Nanobody design against a Planctomycetota octanoyltransferase

The target was an octanoyltransferase from Planctomycetota, an enzyme of the kind that transfers octanoyl groups during lipoylation. Its site combined a helix face, neighbouring strands and loops, and mixed charged side chains with hydrophobic ones.

Target sequence: MTNLRLVNVAVMNSAVKTDSDVVLVESPGRVPFAEIHQHMLDLQAELGTAVDSDLRQRVLLFEPSPVVTLGSGAQGENSILEEAKLSQHGIDRYSVDRGGEATYHGPGQLLAYPVIQLQEHERDLHVLLRNLEEAILLTLGDWNIEGQRDEDNTGVWVGDSKIASVGLSVRRWVTGHGLALYVSGNQEPFQWIIPCGLKNCKITTMESLLGSSVEIPAVEARLKFHLLNLLNRTEVSS

Starting nanobody (VHH): DVQLVESGGGLVQPGGSLRLSCAASESKFIRYDMAWYRQGPGEQRELVAVIYLYSPPEYADSVKGRFTISRDNAKNMVYLLMSNLRPEDTAVYYCNRGRSSPWGQGTQVTVSS

Backbone model:
């Protein structure tokens, strides 16, 4: 059973107009977290409020600037172990409306934020969270990495180490946030917070497990493929 | 209270060019998808072009290759450059955020010999 604390749902009037099968994929590469996060919020609001909107659903694929996000399950500043180290490294903190606890995002992580309008038959948040995990598992499989789910926690692990996080917000049946896959890079800032809501949550990356370089664009292409299939969406062709 | 103000319309001969402008009252408006629409007499508004933040623009088939949408972040402006205009491009042109903003007055484009 999925812990719904990892999903923050705000449902009002259901005035949804949708082209439900089609998404625009936006892949800006490295981007300031505050900018892409505000873009996600704007899309989520516009898709949820316009009766006959012409706005396209999105999948945002990006590598963020360093940030700590505090989800709805976080204990506020009590989720920070080493405030001085965050400040010294210029890592800002944001409260966000996704489910879940505190987490770190930064270079070497590939984030995928589907901003999609859920059709009536898709409105099972349990299934959505498991589909995000499945997209990660299939992507890891393309590099011969065997990941696992945890019965009580969302995310993906290899052995005792977490390699991906998952958390959603849903507003007027439009999704926000999504997943982060730890591909490469220095993930030391996880040691400065209480991630996963668990003491001693170990973190790993694809590069660490493989012992060789892994290119984020290659992982992005595979993650996009698996995620779109699992969400039953097709990318806009031009 | 966000207002969108269209300008740059006018009378032009077939084959001519015009540049339409869209001004928004809020400085953060440039961070949205923006669209141009047009409406001929007795017709419904139709989508003409969309400009995205992180993707190439999209165009209606009837204007592809002739119209170009662009933005100027410093001026908080969106433009529609219309080239090789045809009589069937005659309409009132509006900008909007995918129908989620209030409609402005629009700007009349008339293509006539």
């Amino acid at each position: 059973m999925t812990n719904l604390r990892l999903v923050n749902v705000a449902v009002m009037n259901s005035a949804v107009k949708t082209d439900s099968d089609v998404v625009l994929v936006e892949s800006p590469g490295r981007v300031p977290f505050a900018e892409i996060h505000q873009h996600m919020l704007d899309l989520q609001a516009e898709l949820g409020t316009a009766v006959d909107s012409d706005l396209r659903q999105r999948v945002l694929l990006f590598e963020p600037s360093p940030v700590v996000t505090l989800g709805s399950g976080a204990q506020g500043e009590n989720s920070i172990l080493e405030e001085a180290k965050l400040s010294q490294h210029g890592i800002d903190r944001y409260s966000v409306d996704r489910g879940g606890e505190a987490t770190y995002h930064g270079p070497g992580q590939l984030l995928a934020y589907p901003v999609i309008q859920l059709q009536e038959h898709e409105r099972d948040l349990h299934v959505l969270l498991r589909n995000l995990e499945e997209a990660i598992l299939l992507t890891l499989g393309d590099w011969n990495i065997e990941g696992q789910r945890d019965e009580d926690n969302t995310g993906v692990w290899v052995g005792d180490s977490k390699i991906a996080s998952v958390g959603l917000s849903v507003r007027r049946w439009v999704t926000g946030h999504g997943l982060a896959l730890y591909v490469s890079g220095n993930q030391e800032p996880f040691q400065w917070i209480i991630p996963c809501g668990l003491k001693n949550c170990k973190i790993t990356t694809m590069e660490s497990l493989l012992g060789s370089s892994v290119e984020i664009p290659a992982v992005e292409a595979r993650l996009k493929f698996h995620l779109l299939n699992l969400l039953n969406r097709t990318e806009v062709s031009s | 209270d966000v207002q969108l103000v269209e300008s740059g319309g006018g009378l032009v001969q077939p084959g001519g060019s015009l540049r339409l402008s869209c001004a928004a009252s809020e400085s953060k408006f440039i961070r949205y998808d923006m669209a141009w629409y047009r409406q001929g007499p007795g017709e419904q508004r139709e989508l003409v072009a969309v400009i995205y933040l992180y993707s190439p623009p999209e165009y209606a088939d009837s204007v592809k290759g002739r119209f170009t949408i662009s933005r100027d972040n410093a001026k908080n402006m969106v433009y529609l450059l219309m080239s090789n205009l045809r009589p069937e491009d005659t309409a009132v042109y509006y900008c909007n955020r995918g129908r989620s903003s209030p409609w402005g007055q629009g700007t009349q484009v008339t293509v006539s010999s």

Both chains were numbered sequentially, without an antibody numbering scheme. On the target, the helix presented Glu35, His39, Asp42 and Glu46, the strands Leu24, Glu26 and Arg58, and the loops Pro28, Val31 and the stretch from Asp52 to Arg56. Every structure and effect reported here came from a computed model of the interface, and none was measured. Swaps were made in the binder, and each design was compared with the parent sequence, meaning the best one up to that point.

Design 1. The binder with S55A in CDR2 and R99K in CDR3 was predicted to outbind the parent sequence, here the starting nanobody. Ala55 rested against target Leu24 as serine had, offering that hydrophobic neighbour a nonpolar side chain. Lys99 kept arginine's salt bridge to target Asp54 and turned its packing against Asp52 into another salt bridge. Either could have helped, and both swaps were carried forward.

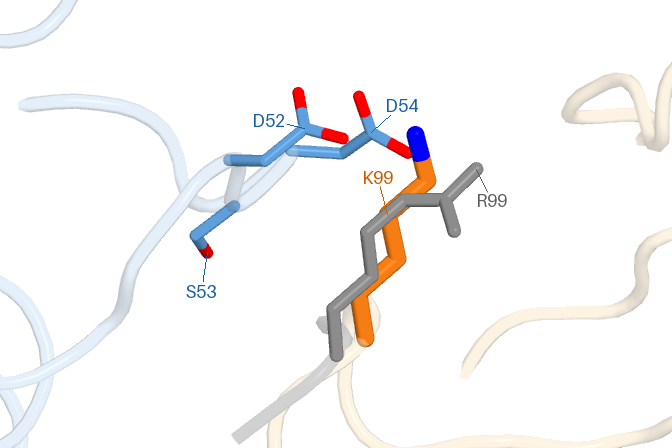
R99K beside target Asp52, Ser53 and Asp54, with the old side chain gray, the new one orange and target residues blue. Dashes in these pictures mark polar contacts in a single prediction; the discussion ignores those that don't recur across predictions.

Design 2. Carrying L53F and Y54L in CDR2, the binder was predicted to interact far more weakly than the parent sequence, and it had no reliable placement. Leu53 had leaned on target His39. Tyr54 had lain among target Glu26, Pro28, Val31, Ile36 and His39, with a backbone hydrogen bond to Glu26. Leucine may have covered that patch less well than a ring, though the bulkier Phe53 could also have been responsible.

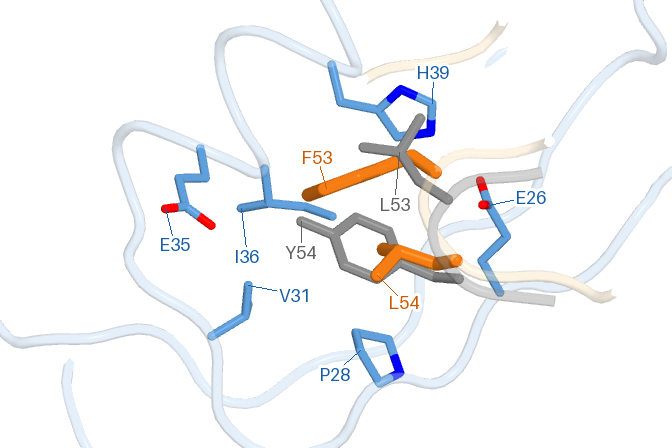
Y54L and L53F near target Pro28, Val31, Ile36 and His39.

Design 3. R31K in CDR1 and A55R in CDR2 greatly destabilized the modelled complex, leaving its arrangement uncertain. Arg31 had packed against target Gln38 and formed a salt bridge with Asp42, which lysine could in principle also do. Arg55 put a long, charged side chain where alanine had met target Leu24, plausibly the more disruptive change.

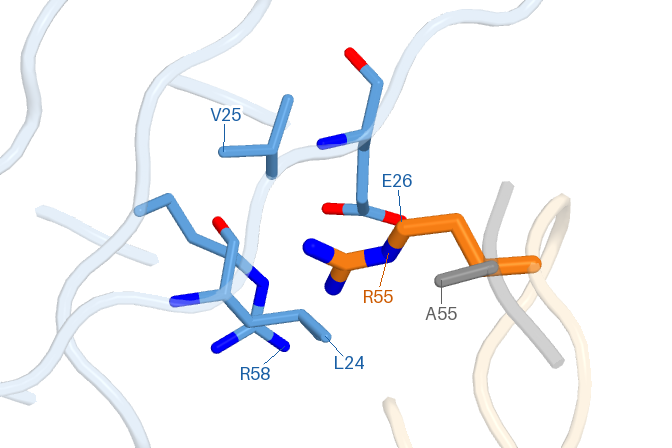
A55R, overlaid on the parent's pose, near target Leu24, Glu26 and Arg58.

Design 4. Introduced into the parent sequence, R31I and Y54I produced a large predicted loss in binding, with no dependable model of the complex. Isoleucine could not reproduce Arg31's salt bridge to target Asp42. At position 54 it replaced a flat ring with a branched side chain, possibly a poor match for the patch around target Pro28 and Ile36.

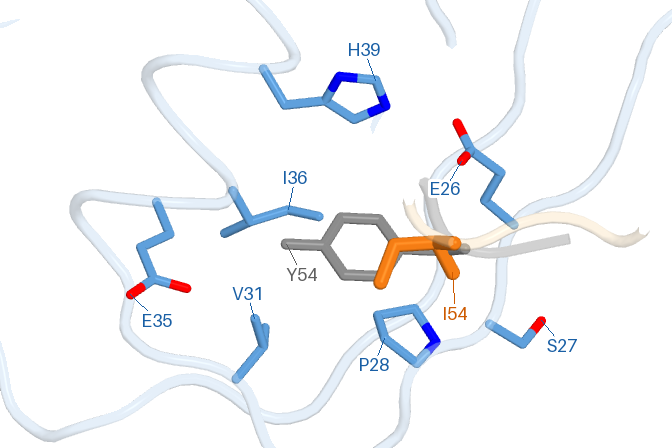
Y54I, overlaid on the parent's pose, near target Pro28, Val31, Ile36 and His39.

Design 5. For A55V in CDR2 and G98H in CDR3, the forecast was much worse binding, and the binder's position was unresolved. Valine added bulk where Ala55 had met target Leu24. Gly98 had hydrogen-bonded through its backbone to target Ser53 and Asp54, and a rigid ring may have fitted awkwardly against that loop.

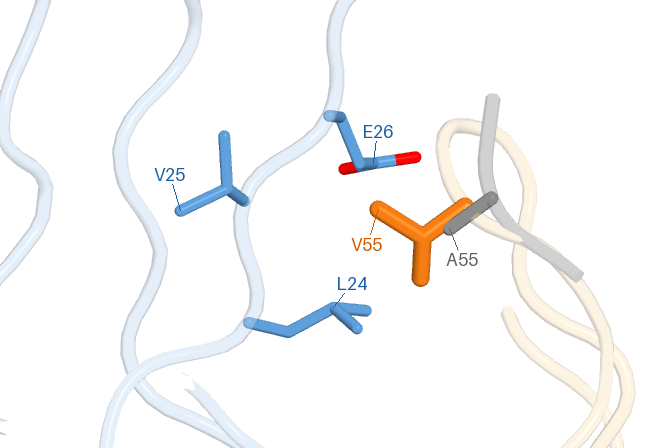
A55V, overlaid on the parent's pose, beside target Leu24, Val25 and Glu26.

Design 6. Against the parent sequence, L53V and K99R were predicted to make a far poorer binder, with no settled orientation. Arg99 replaced the lysine that had paired with target Asp52 and Asp54, but arginine had already bridged to Asp54 in the starting nanobody. Suspicion therefore leaned toward Val53, perhaps too short to meet target His39 as leucine had.

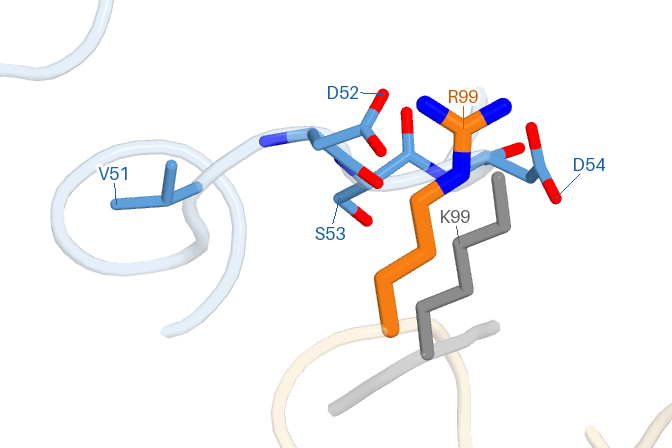
K99R, overlaid on the parent's pose, near target Asp52, Ser53 and Asp54.

Design 7. The binder with G98F and K99R, both in CDR3, was predicted to fall far short of the parent sequence and could not be placed with confidence. Phe98 may have been too rigid and bulky for the backbone contact with target Ser53 and Asp54. Restoring Arg99 could also have cost the salt bridge to target Asp52.

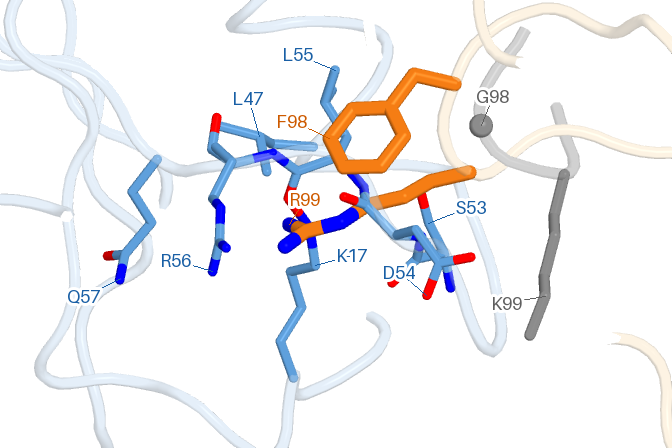
K99R and G98F, overlaid on the parent's pose, near target Ser53, Asp54, Leu55 and Arg56.

Design 8. With Y52R in CDR2 and S100R in CDR3, the computed interaction was far weaker than that of the parent sequence, and its geometry was unclear. Tyr52 had packed against target Leu24 and Arg58, so arginine there may have met a like charge. Ser100 had hydrogen-bonded to target Glu46, an acid that should suit arginine, which made position 52 the likelier problem.

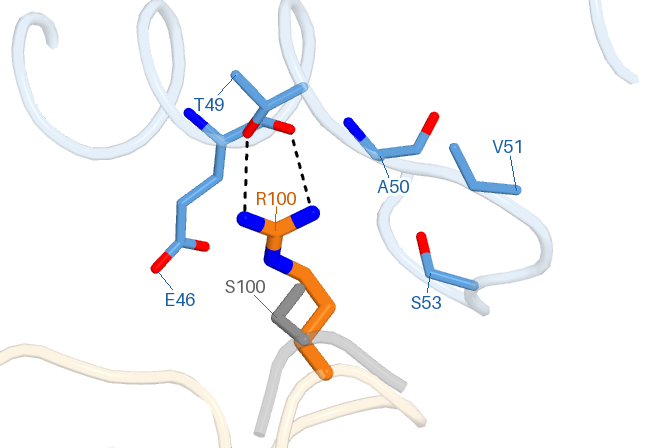
S100R near target Glu46, Thr49, Ala50 and Ser53.

Design 9. R97H and S100L, both in CDR3, stabilized the predicted complex. His97 exchanged arginine's salt bridge to target Glu46 for a hydrogen bond and packed against Glu46 and Leu55. Leu100 gave up serine's hydrogen bond to Glu46 but nestled among target Glu46, Ala50, Ser53 and Leu55. Elsewhere, binder Tyr32 stopped packing on target Asp42, and binder Asp33 on target Leu55. The added CDR3 packing apparently outweighed these losses, and both swaps were carried forward.

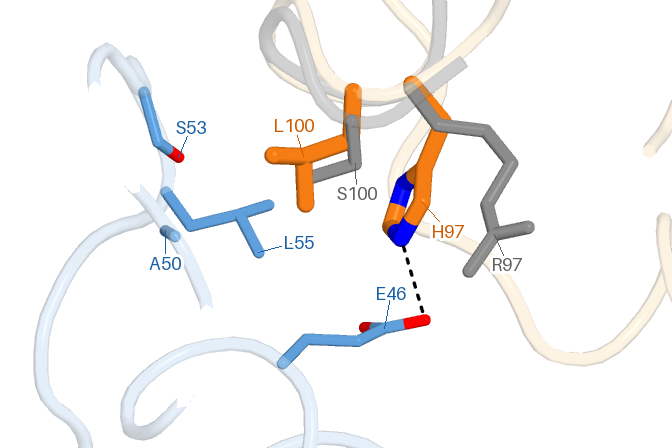
S100L and R97H beside target Glu46, Ala50, Ser53 and Leu55.

Design 10. Bringing L53Q and Y54I into the parent sequence produced a steep drop in predicted binding and no trustworthy pose. Glutamine put a polar group where Leu53 had packed on target His39, while Ile54 again removed the ring from the patch around target Pro28. Ile54 had also appeared in design 4, but never alone.

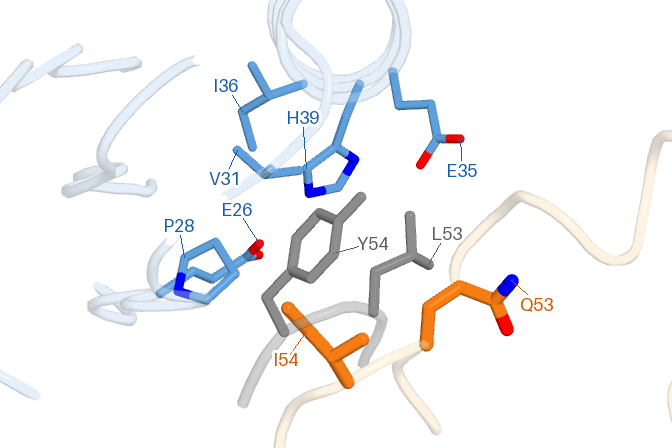
Y54I and L53Q near target Pro28, Val31, Ile36 and His39.

Design 11. R31P in CDR1 and L100E in CDR3 meant much worse expected binding, with the docking left undetermined. Proline removed Arg31's charge from beside target Asp42 and may have constrained the loop. Glu100 replaced leucine's packing against target Ala50 and Leu55 with an acid that was probably repelled by target Glu46.

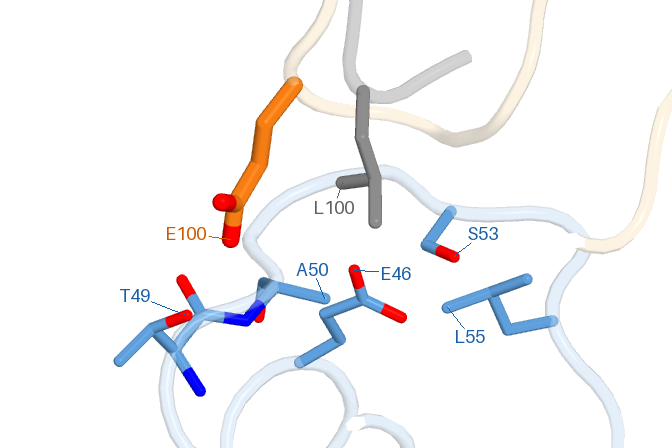
L100E, overlaid on the parent's pose, near target Glu46, Ala50, Ser53 and Leu55.

Design 12. Y32E in CDR1 and G98N in CDR3 were predicted to leave a far poorer binder than the parent sequence, without a credible bound position. Tyr32 had only grazed target Glu46, but glutamate brought negative charge toward an already acidic helix face. Asn98 added a short polar side chain where glycine's backbone had bonded to target Ser53 and Asp54, and may have disturbed that fit.

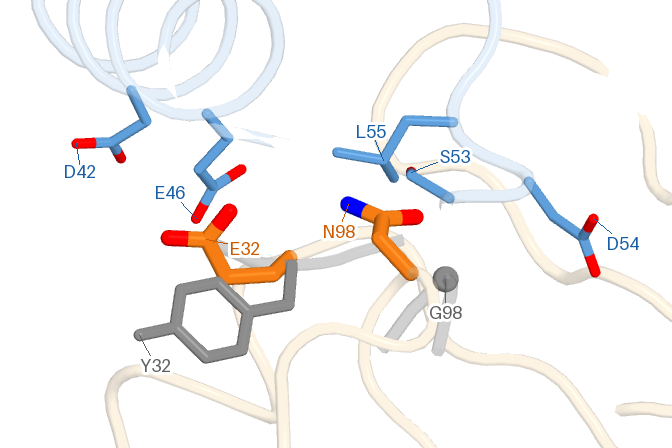
G98N and Y32E, overlaid on the parent's pose, near target Asp42, Glu46, Ser53 and Asp54.

Design 13. The binder with R31G and G98N was predicted to underperform the parent sequence by a wide margin, and its placement was again doubtful. Gly31 had no side chain to reach target Gln38 or Asp42. Asn98 may once more have fitted poorly against the target loop at Ser53 and Asp54, but both of its designs also altered CDR1, so its own effect stayed unknown.

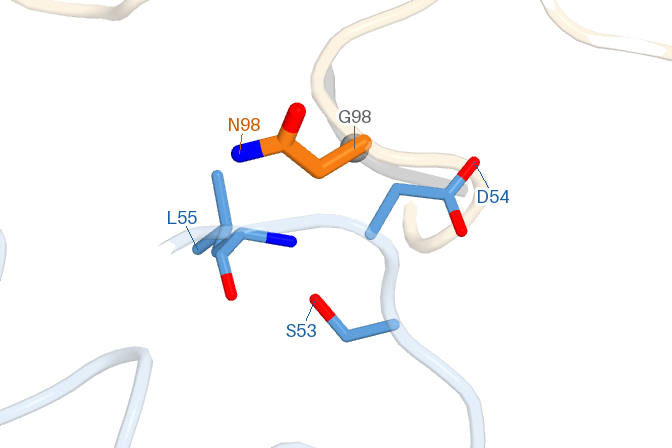
G98N, overlaid on the parent's pose, beside target Ser53, Asp54 and Leu55.

Design 14. Carrying Y54F in CDR2 and G98M in CDR3, the binder formed a stronger predicted interaction than the parent sequence. Phe54 kept tyrosine's contacts and added packing on target Glu35 and a backbone hydrogen bond with Ser27, suggesting that the ring mattered more than the hydroxyl. Met98 lost the hydrogen bond to target Ser53, kept the backbone bond with Asp54, and packed against Asp54 and Leu55. Its flexible, unbranched side chain may have fitted where histidine, phenylalanine and asparagine had not. Binder Lys99 now touched target Ser53, while binder His97 left target Leu55. Both swaps were carried forward, with their separate contributions unresolved.

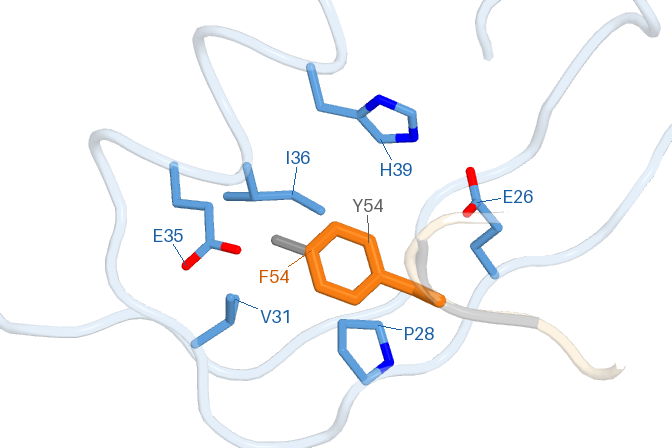
Y54F among target Glu26, Pro28, Val31, Glu35, Ile36 and His39.

Design 15. H97R and L100R, both in CDR3, destabilized the modelled complex. Each arginine formed a salt bridge with target Glu46, Arg100 also hydrogen-bonded to target Thr49, and binder Tyr32 gained packing on Glu46. However, the packing of His97 on Glu46 disappeared, as did that of Leu100 on Glu46, Ala50 and Leu55. As in design 9, close packing seemed to be worth more here than charge pairing.

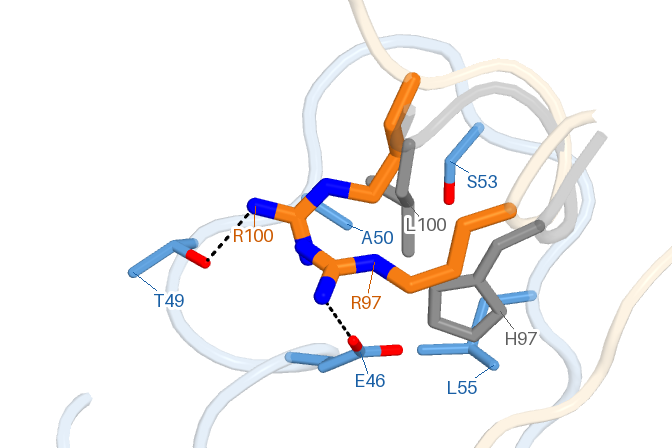
L100R and H97R near target Glu46, Thr49, Ala50, Ser53 and Leu55.

Design 16. Introduced into the parent sequence, Y52W and L53S in CDR2 produced a large predicted loss in binding and no well-defined complex. By then Tyr52 packed on target Leu24 and hydrogen-bonded to Arg56, and tryptophan was larger and lacked its hydroxyl. Ser53 was probably too small to replace leucine against target His39.

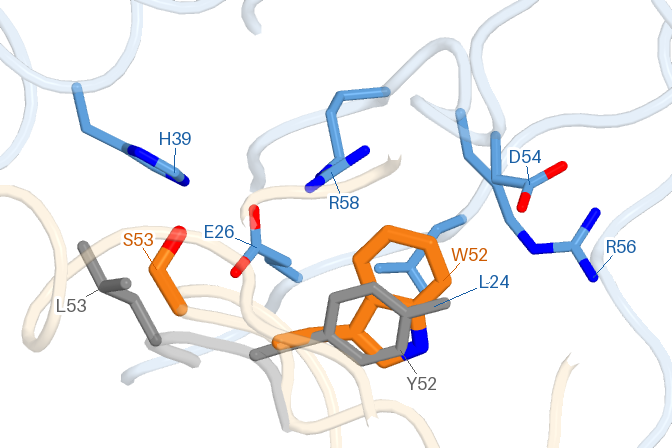
Y52W and L53S, overlaid on the parent's pose, near target Leu24, His39, Arg56 and Arg58.

Design 17. For Y52F and F54N in CDR2, the prediction was much worse binding, with no convincing pose. Phe52 kept a ring for target Leu24 but lacked the hydroxyl that probably made the bond to Arg56. Asn54 offered a small polar group to the largely hydrophobic patch at target Pro28, Val31 and Ile36, plausibly the greater loss.

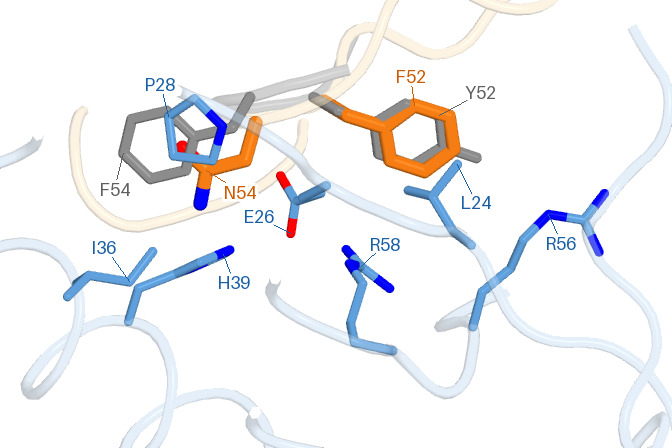
F54N and Y52F, overlaid on the parent's pose, near target Leu24, Pro28, Ile36 and Arg56.

Design 14 was the best overall, combining Y54F, S55A, R97H, G98M, R99K and S100L. It was predicted to bind far better than the starting nanobody, with a confidently modelled interface.

Final sequence: DVQLVESGGGLVQPGGSLRLSCAASESKFIRYDMAWYRQGPGEQRELVAVIYLFAPPEYADSVKGRFTISRDNAKNMVYLLMSNLRPEDTAVYYCNHMKLSPWGQGTQVTVSS

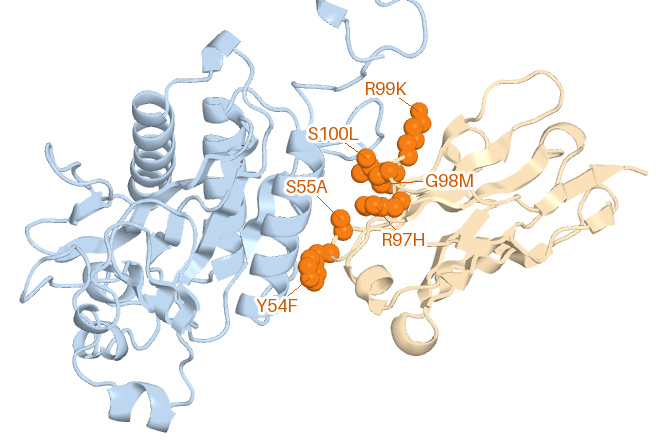
The whole final complex, with the target pale blue, the binder pale orange and side chains that differ from the start shown as orange spheres.

Because swaps came in pairs, the preferences of single positions remained inferences. In CDR2, the predictions favored an aromatic ring at 54 for the patch around target Pro28, Val31 and Ile36, leucine at 53 against target His39, and tyrosine at 52 and a small residue at 55 beside target Leu24. In CDR3, they favored histidine at 97 against target Glu46, flexible methionine at 98 and hydrophobic leucine at 100 against target Leu55, and lysine at 99 by target Asp54.

Salt bridges from binder Arg31, Asp33 and Glu58 to target Asp42, Arg58 and Arg56, respectively, also supported the final model, as did a hydrogen bond from framework Tyr37 to target Asp54. Of these positions, only 31 was varied. The predictions argued against replacing Arg31, Tyr52 or Leu53, removing the ring at 54, enlarging 55, or putting a ring or asparagine at 98. They also disfavored acids near target Glu46, and arginines that gained salt bridges there at the expense of packing.